A tyrosine sits beside a phenylalanine in a loop of our target, a DUF3055 domain-containing protein from Alicyclobacillaceae. The same site takes in hydrophobic strand residues and a helical surface of leucines and glutamates. The binder is a 125-residue nanobody. All structures and outcomes here come from computation, and none has been measured.

Target sequence: MQDDALMYEELESTETRYVGYIGEKDRLDFVITRTAHFYGKKLVACLQTRRIAILDANEAEDPELLVELFDIDTHEAYSLANFLSGRLSV

Starting nanobody: QVQLVESGGGSVQAGGSLRLSCAASGKTSSIGIMGWFRQAPGKEREGVAALRTGDGSTYYADSVKGRFTVSLDNAKNTVYLQMNSLKPEDTALYYCAAVLTSFDLRYWPLFVNYWGQGTQVTVSA

Backbone model:
Amino acid sequence: MQDDALMYEELESTETRYVGYIGEKDRLDFVITRTAHFYGKKLVACLQTRRIAILDANEAEDPELLVELFDIDTHEAYSLANFLSGRLSV
Amino acid sequence: QVQLVESGGGSVQAGGSLRLSCAASGKTSSIGIMGWFRQAPGKEREGVAALRTGDGSTYYADSVKGRFTVSLDNAKNTVYLQMNSLKPEDTALYYCAAVLTSFDLRYWPLFVNYWGQGTQVTVSA
């Protein structure tokens, strides 16, 4: 039987990085996928908070944006910003 | 932090027009996409129209194409929804929405970060 629920399907070969970060209080694990779907920005998931966002390295330099995107503690975001930006630059 | 305040809702007869406004305040430089959802009684909230703030690209749901126009006044950080040729089925609570990063508008409804409180639009036959 045809898949009548299918709205669209696109195949893409991607590079996905699994990145562990040791913060002051907590561990944060990110899954970062390079994809053409988002104008060269990356699809980034924070596993602890179950939040997904689309951002690039420049956007990750803003710790307040990281708080809003990933629902993480503010103090963790300030130390995370340079780290995550570096991971998004590769 | 971003705050969104809608205005411009009201009652109108079918065939009429309304213009909704959504003023954004706070850290508005981070807003990559602004748009509108609506929710009619007993229905799920649906994305209606969106605009990428950086390049002005727009998206419309099929049900409103040709009748609704989304636009942005960057100086005022205000997005508008011009609604023409209104039908009773357009009756809904209309919400402004903001996405903090920018990407392909196909996906915009899935990544909303901030919502307004909503403004009621009622279209009578």

Residues are numbered sequentially along each chain, not by an antibody scheme. At the start, the binder's CDR3 loop supplies most of the interface, with L100, T101, F103, Y107 and F111 resting against the target. In CDR1, K27 pairs with target D62, and in CDR2, R52 meets that loop tyrosine, target Y39. Each design mutates the best nanobody so far, which we call the template.

What happens when CDR3 takes D104→F, R106→Y and Y107→I together? The design underperforms badly in silico. In the template, D104 only grazes target H37 and Y39, R106 forms a salt bridge with target E10, and Y107 lies against target H37 and F38. The mutant cannot be placed reliably on the target. Losing the charge pair may contribute, but the three mutations cannot be separated here.

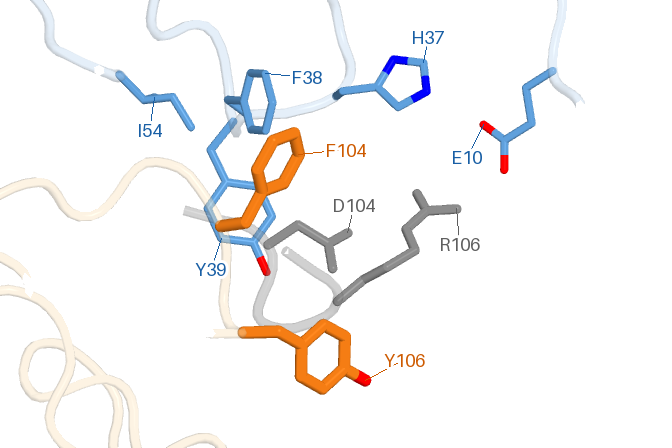
R106→Y and D104→F are laid onto the earlier pose near target E10, H37, F38 and Y39, with old side chains gray, new ones orange and target residues blue. Throughout, dashed lines are the polar contacts of just the one model drawn; a bond that most other predictions lack is treated as absent in the text.

What does an added hydroxyl do, in F103→Y? The predicted effect is negative. Binder F103 sits against target F38 and I54, while the tyrosine version has no dependable pose. A polar group may be poorly accommodated between these greasy side chains.

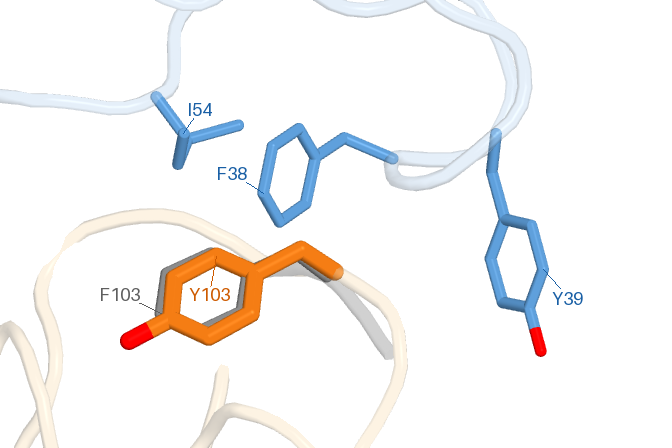
F103→Y is shown with target F38, Y39 and I54.

How does R52→W fare in CDR2? It underperforms in silico. The arginine both leans on target Y39 and hydrogen-bonds to it. With tryptophan, the nanobody's position becomes uncertain, perhaps because a broad, rigid ring cannot fit where a flexible chain does.

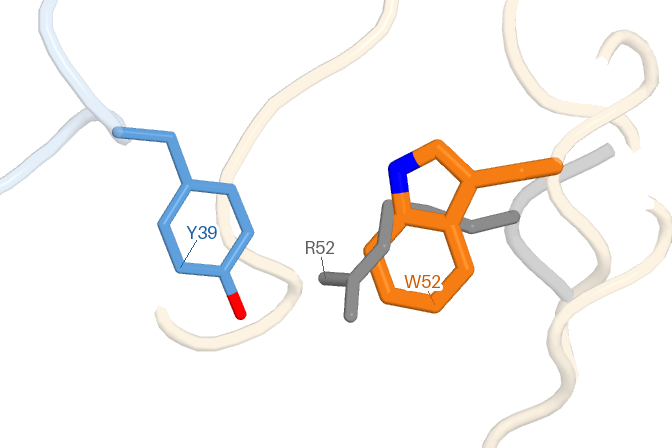
R52→W appears beside target Y39.

And if CDR3 is trimmed with R106→A? The predicted effect is negative. Alanine cannot keep the salt bridge to target E10, and no convincing complex emerges. Since this mutation comes alone, it suggests that the arginine's charge or reach is useful here.

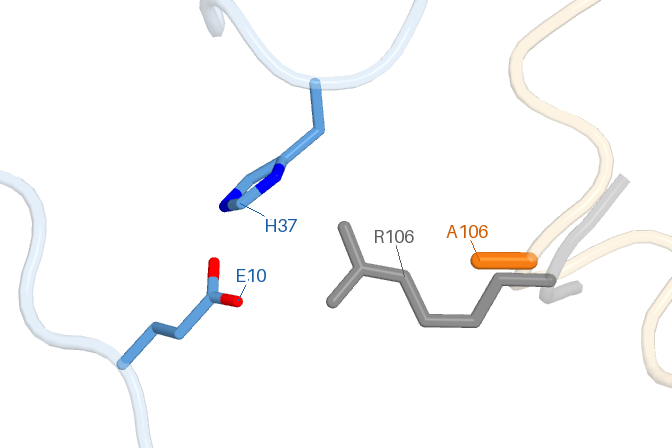
R106→A is drawn with target E10 and H37.

What about a smaller hydrophobic residue, F103→V? This design underperforms by a wide margin in silico. The ring that touches target F38 and I54 is gone, and the pose is unresolved. Valine is short and branches next to the backbone, so shape may count for more here than hydrophobicity alone.

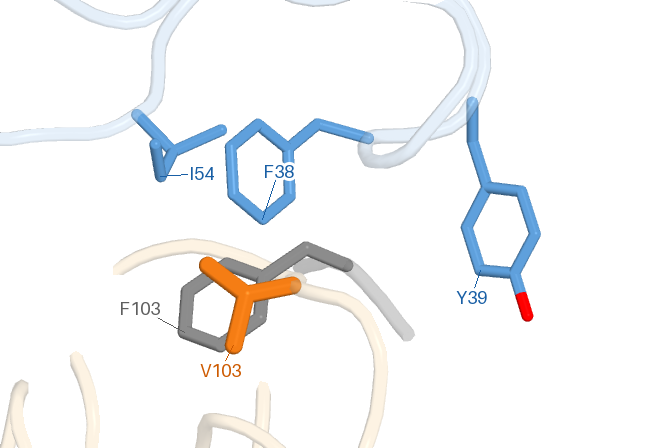
F103→V is shown near target F38, Y39 and I54.

What comes of S30→Y in CDR1? It outperforms the template in silico and is carried forward. The serine has no lasting contact, whereas the tyrosine lies along target D62, E64, L65 and E68, hydrogen-bonding to D62 and the backbone of L65. A ring with a polar tip plausibly suits this mixture of leucine and acids. Elsewhere, binder F111 gains contact with target F38, while binder K27 lets go of target D62 and binder R52 leaves target Y39.

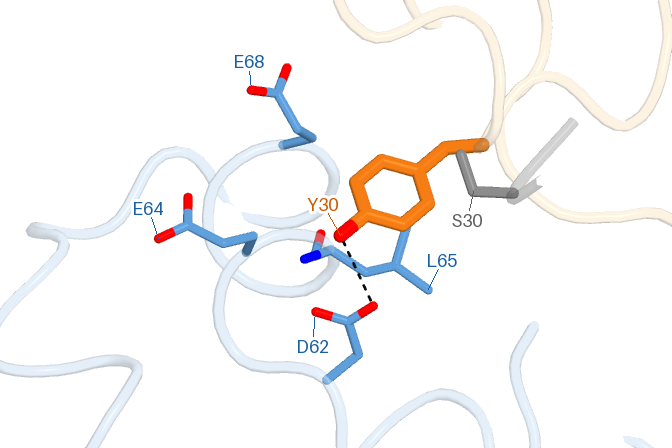
S30→Y is pictured with target D62, E64, L65 and E68.

How do K27→Y, T101→I and S102→Y work as a set? The predicted effect is strongly negative. In the template, K27 now forms salt bridges with target E64 and E68, T101 hydrogen-bonds to the backbone of target I54, and S102 has a backbone hydrogen bond with target K41. The mutant has no trustworthy pose. The lost charge, the lost threonine hydroxyl and the added bulk are all possible causes.

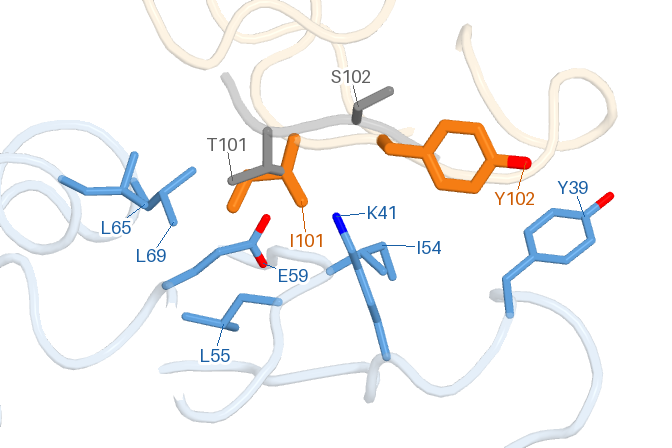
T101→I and S102→Y appear among target residues including K41, I54, E59 and L65.

What if CDR3 receives F103→P, D104→S and F111→L? The design outperforms in silico and becomes the template. Binder F103 is by now touching only target I54, and its proline replacement meets target F38, Y39 and K41. S104 adds target F38 to the aspartate's contact with Y39. L111 only brushes target I52 and I54, where F111 lies against both, plus F38 and L43.

The rest of the binder shifts too. K27 regains target D62, R52 recovers its hydrogen bond to target Y39, Y30 trades target E64 and E68 for E59, and S102 loses its bond with target K41. Proline may stiffen CDR3 in a shape that suits the target's aromatic loop, but the credit belongs to the trio.

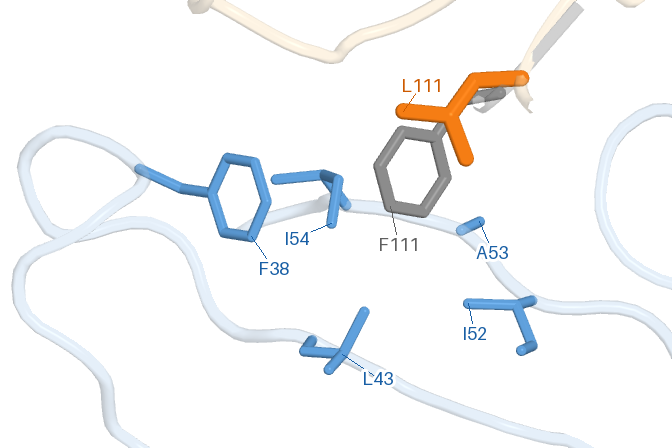
F111→L is shown with target F38, L43, I52, A53 and I54.

What does removing a hydroxyl do, in Y30→F? The predicted effect is negative. Phenylalanine keeps the tyrosine's contacts with target E59, D62 and L65 but cannot hydrogen-bond to D62. This tidy comparison suggests that the bond adds something beyond the ring's packing.

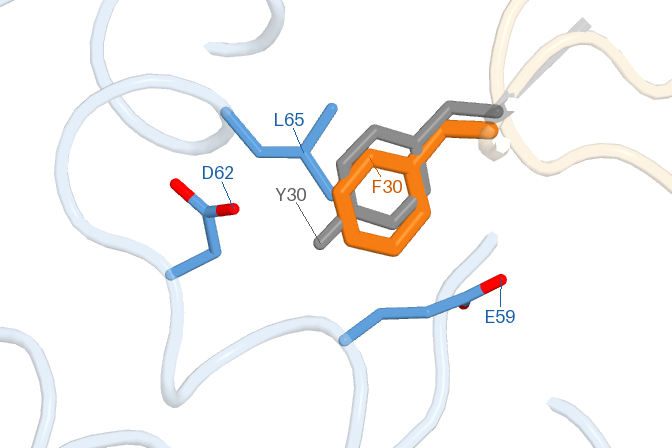
Y30→F is drawn beside target E59, D62 and L65.

Where do Y30→R, P103→I and S104→P lead? The result underperforms heavily in silico. The mutations replace the tyrosine bonded to target D62 and two residues lying against target F38 and Y39, and no reliable pose remains. Arginine might seem a natural partner for acids, but its effect cannot be told apart from that of moving a proline along CDR3.

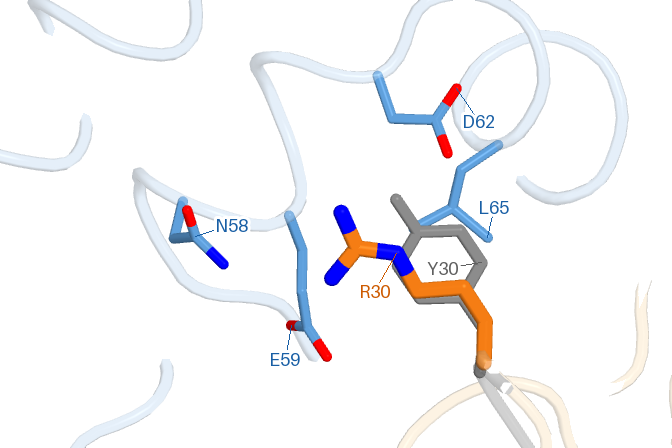
Y30→R appears with target N58, E59, D62 and L65.

How does a positive charge fare, through T101→K? The predicted effect is large and negative. Lysine keeps the backbone hydrogen bond with target K41 and still touches E59 and L65, but loses the threonine's bond to the backbone of target I54 and its contact with L69. The links from binder K27 to target D62 and from binder R52 to target Y39 also go. A short hydroxyl-bearing side chain seems to fit here in a way that a long charged one cannot.

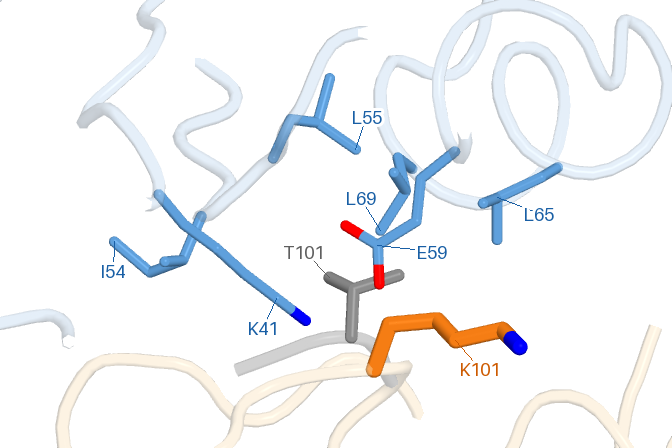
T101→K is shown among target K41, I54, L55, E59, L65 and L69.

What about swapping a ring for a flexible chain, Y30→M? It underperforms markedly in silico. Methionine still reaches target E59 and L65, but neither touches nor bonds to D62. Other links weaken as well, including binder K27's salt bridge with target E64, which disappears. Taken with the phenylalanine result, this suggests that both ring and hydroxyl contribute.

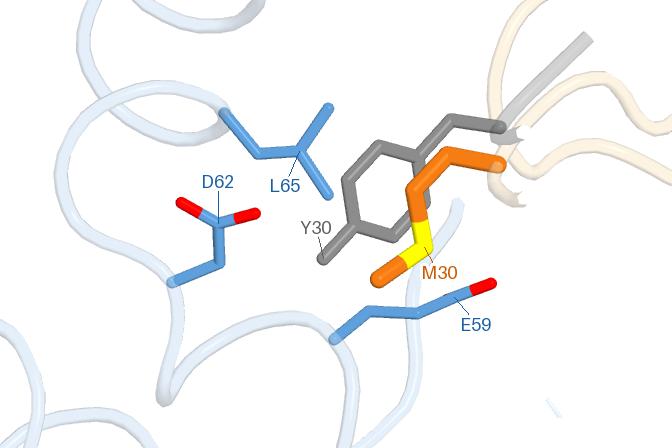
Y30→M is pictured near target E59, D62 and L65.

What does L100→F do at the target's helical surface? The predicted effect is strongly negative. Leucine contacts target E68 and L69, while phenylalanine contacts L65 and L69. Binder Y30 also loses target E59, and binder S104 loses target Y39. The ring may nudge both loops, though these modest changes do not fully explain so large a drop.

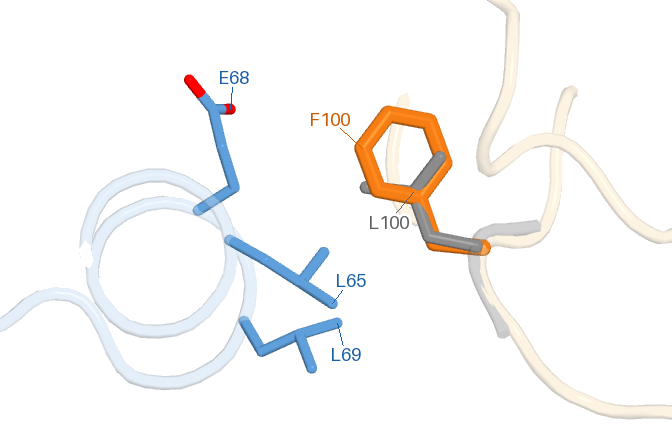
L100→F is drawn with target L65, E68 and L69.

How does the combination of T101→S, S102→R and Y107→F turn out? It underperforms by a long way in silico. In the template, T101 rests on target E59, L65 and L69, S102 touches target I54, and Y107 hydrogen-bonds to target Y8. The mutant's placement is uncertain. Serine drops a methyl group, arginine adds bulk and phenylalanine lacks a hydroxyl, and any of these could matter.

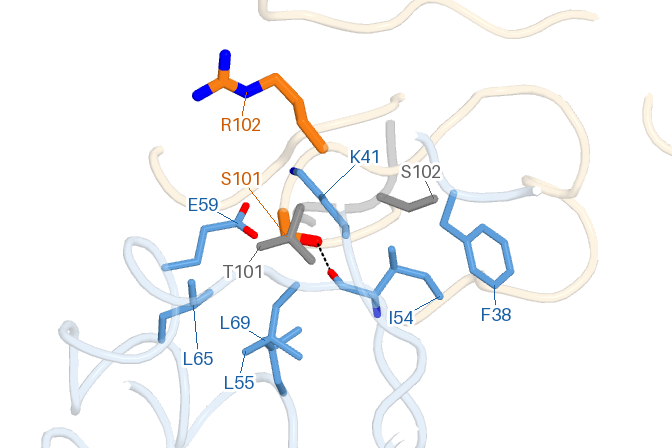
T101→S and S102→R appear with target residues including F38, K41, I54 and E59.

What follows from shortening the CDR2 arginine with R52→N? The predicted effect is positive, and this becomes the template. The arginine's hydrogen bond and packing with target Y39 vanish, and asparagine finds no regular partner. Meanwhile, binder P103 gains contact with target I54, and binder L111 settles against target I52. A smaller residue may let CDR3 sit closer, which would also fit the earlier result with bulky tryptophan.

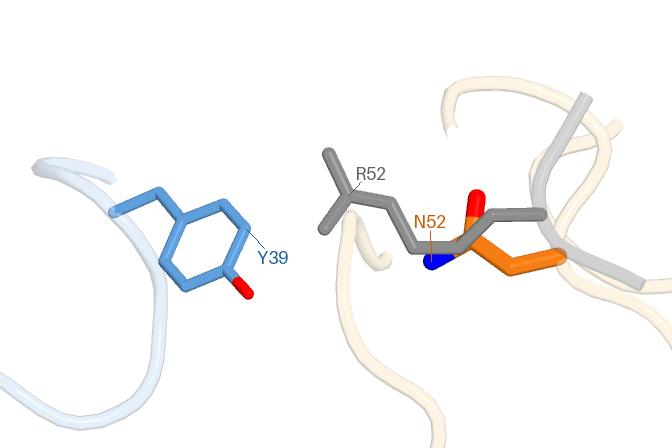
R52→N is shown next to target Y39.

What do T101→S, S102→N and R106→I do together? The design underperforms severely in silico. The template's T101 and S102 both engage target I54, while R106 pairs with target E10 and lies across H37 and F38. No dependable pose survives the mutations. Losing the salt bridge is a plausible cause, given the alanine result, but the other two changes may share the blame.

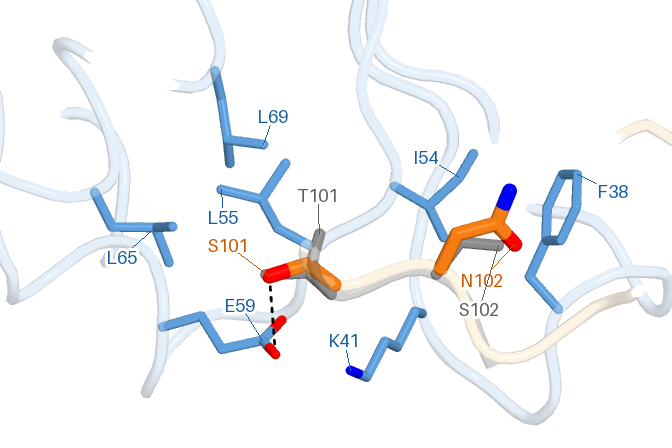
T101→S and S102→N are drawn among target residues including K41, I54, E59 and L65.

And what of T101→N, R106→Y and L111→R? The predicted effect is sharply negative. This set replaces the threonine bonded to the backbone of target I54, removes the charge facing target E10, and puts a charge where leucine meets the hydrophobic target I52. Each could be costly, and with no reliable pose the cause stays open.

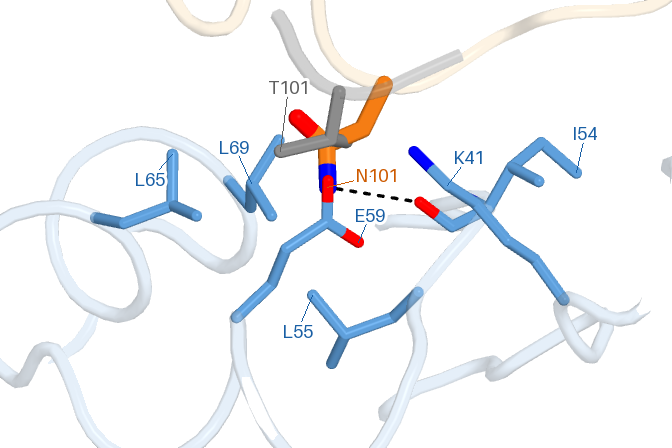
T101→N is pictured with target K41, I54, L55, E59, L65 and L69.

The best design overall carries S30→Y, R52→N, F103→P, D104→S and F111→L. It far outperforms the starting nanobody in silico, and its interface is predicted with confidence.

Final nanobody: QVQLVESGGGSVQAGGSLRLSCAASGKTSYIGIMGWFRQAPGKEREGVAALNTGDGSTYYADSVKGRFTVSLDNAKNTVYLQMNSLKPEDTALYYCAAVLTSPSLRYWPLLVNYWGQGTQVTVSA

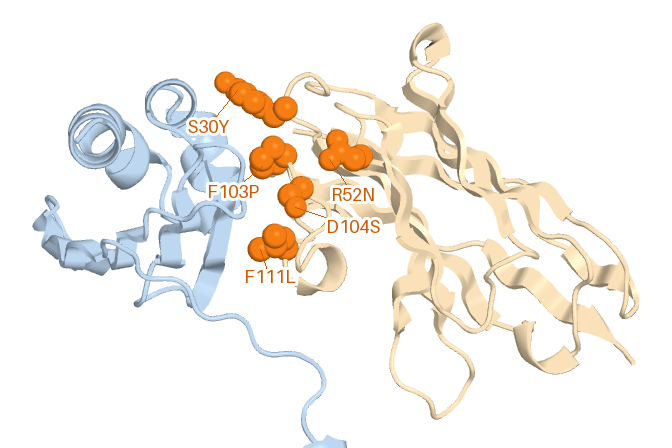
The whole final complex shows the target in pale blue and the binder in pale orange, with side chains that differ from the start as orange spheres.

So what does this target want? Along its acidic helical surface and adjoining loop, the predictions favor a tyrosine at binder position 30, with its ring on target L65 and a hydrogen bond to target D62. Binder K27 and Y114 add polar links to target D62 and E68 respectively, though neither is tested alone. In CDR3, the predictions favor leucine at 100 against target L69, threonine at 101 bonding to the backbone of target I54, and arginine at 106 opposite target E10. Compact P103 and S104 at the target's aromatic loop, together with L111 on target I52, are favored as a group.

At binder position 52, the predictions prefer a modest asparagine to arginine, even at the cost of a direct contact. They argue against tryptophan there, against phenylalanine at 100 or lysine at 101, and against giving up the binder's arginine at 106 or the ring and hydroxyl at 30.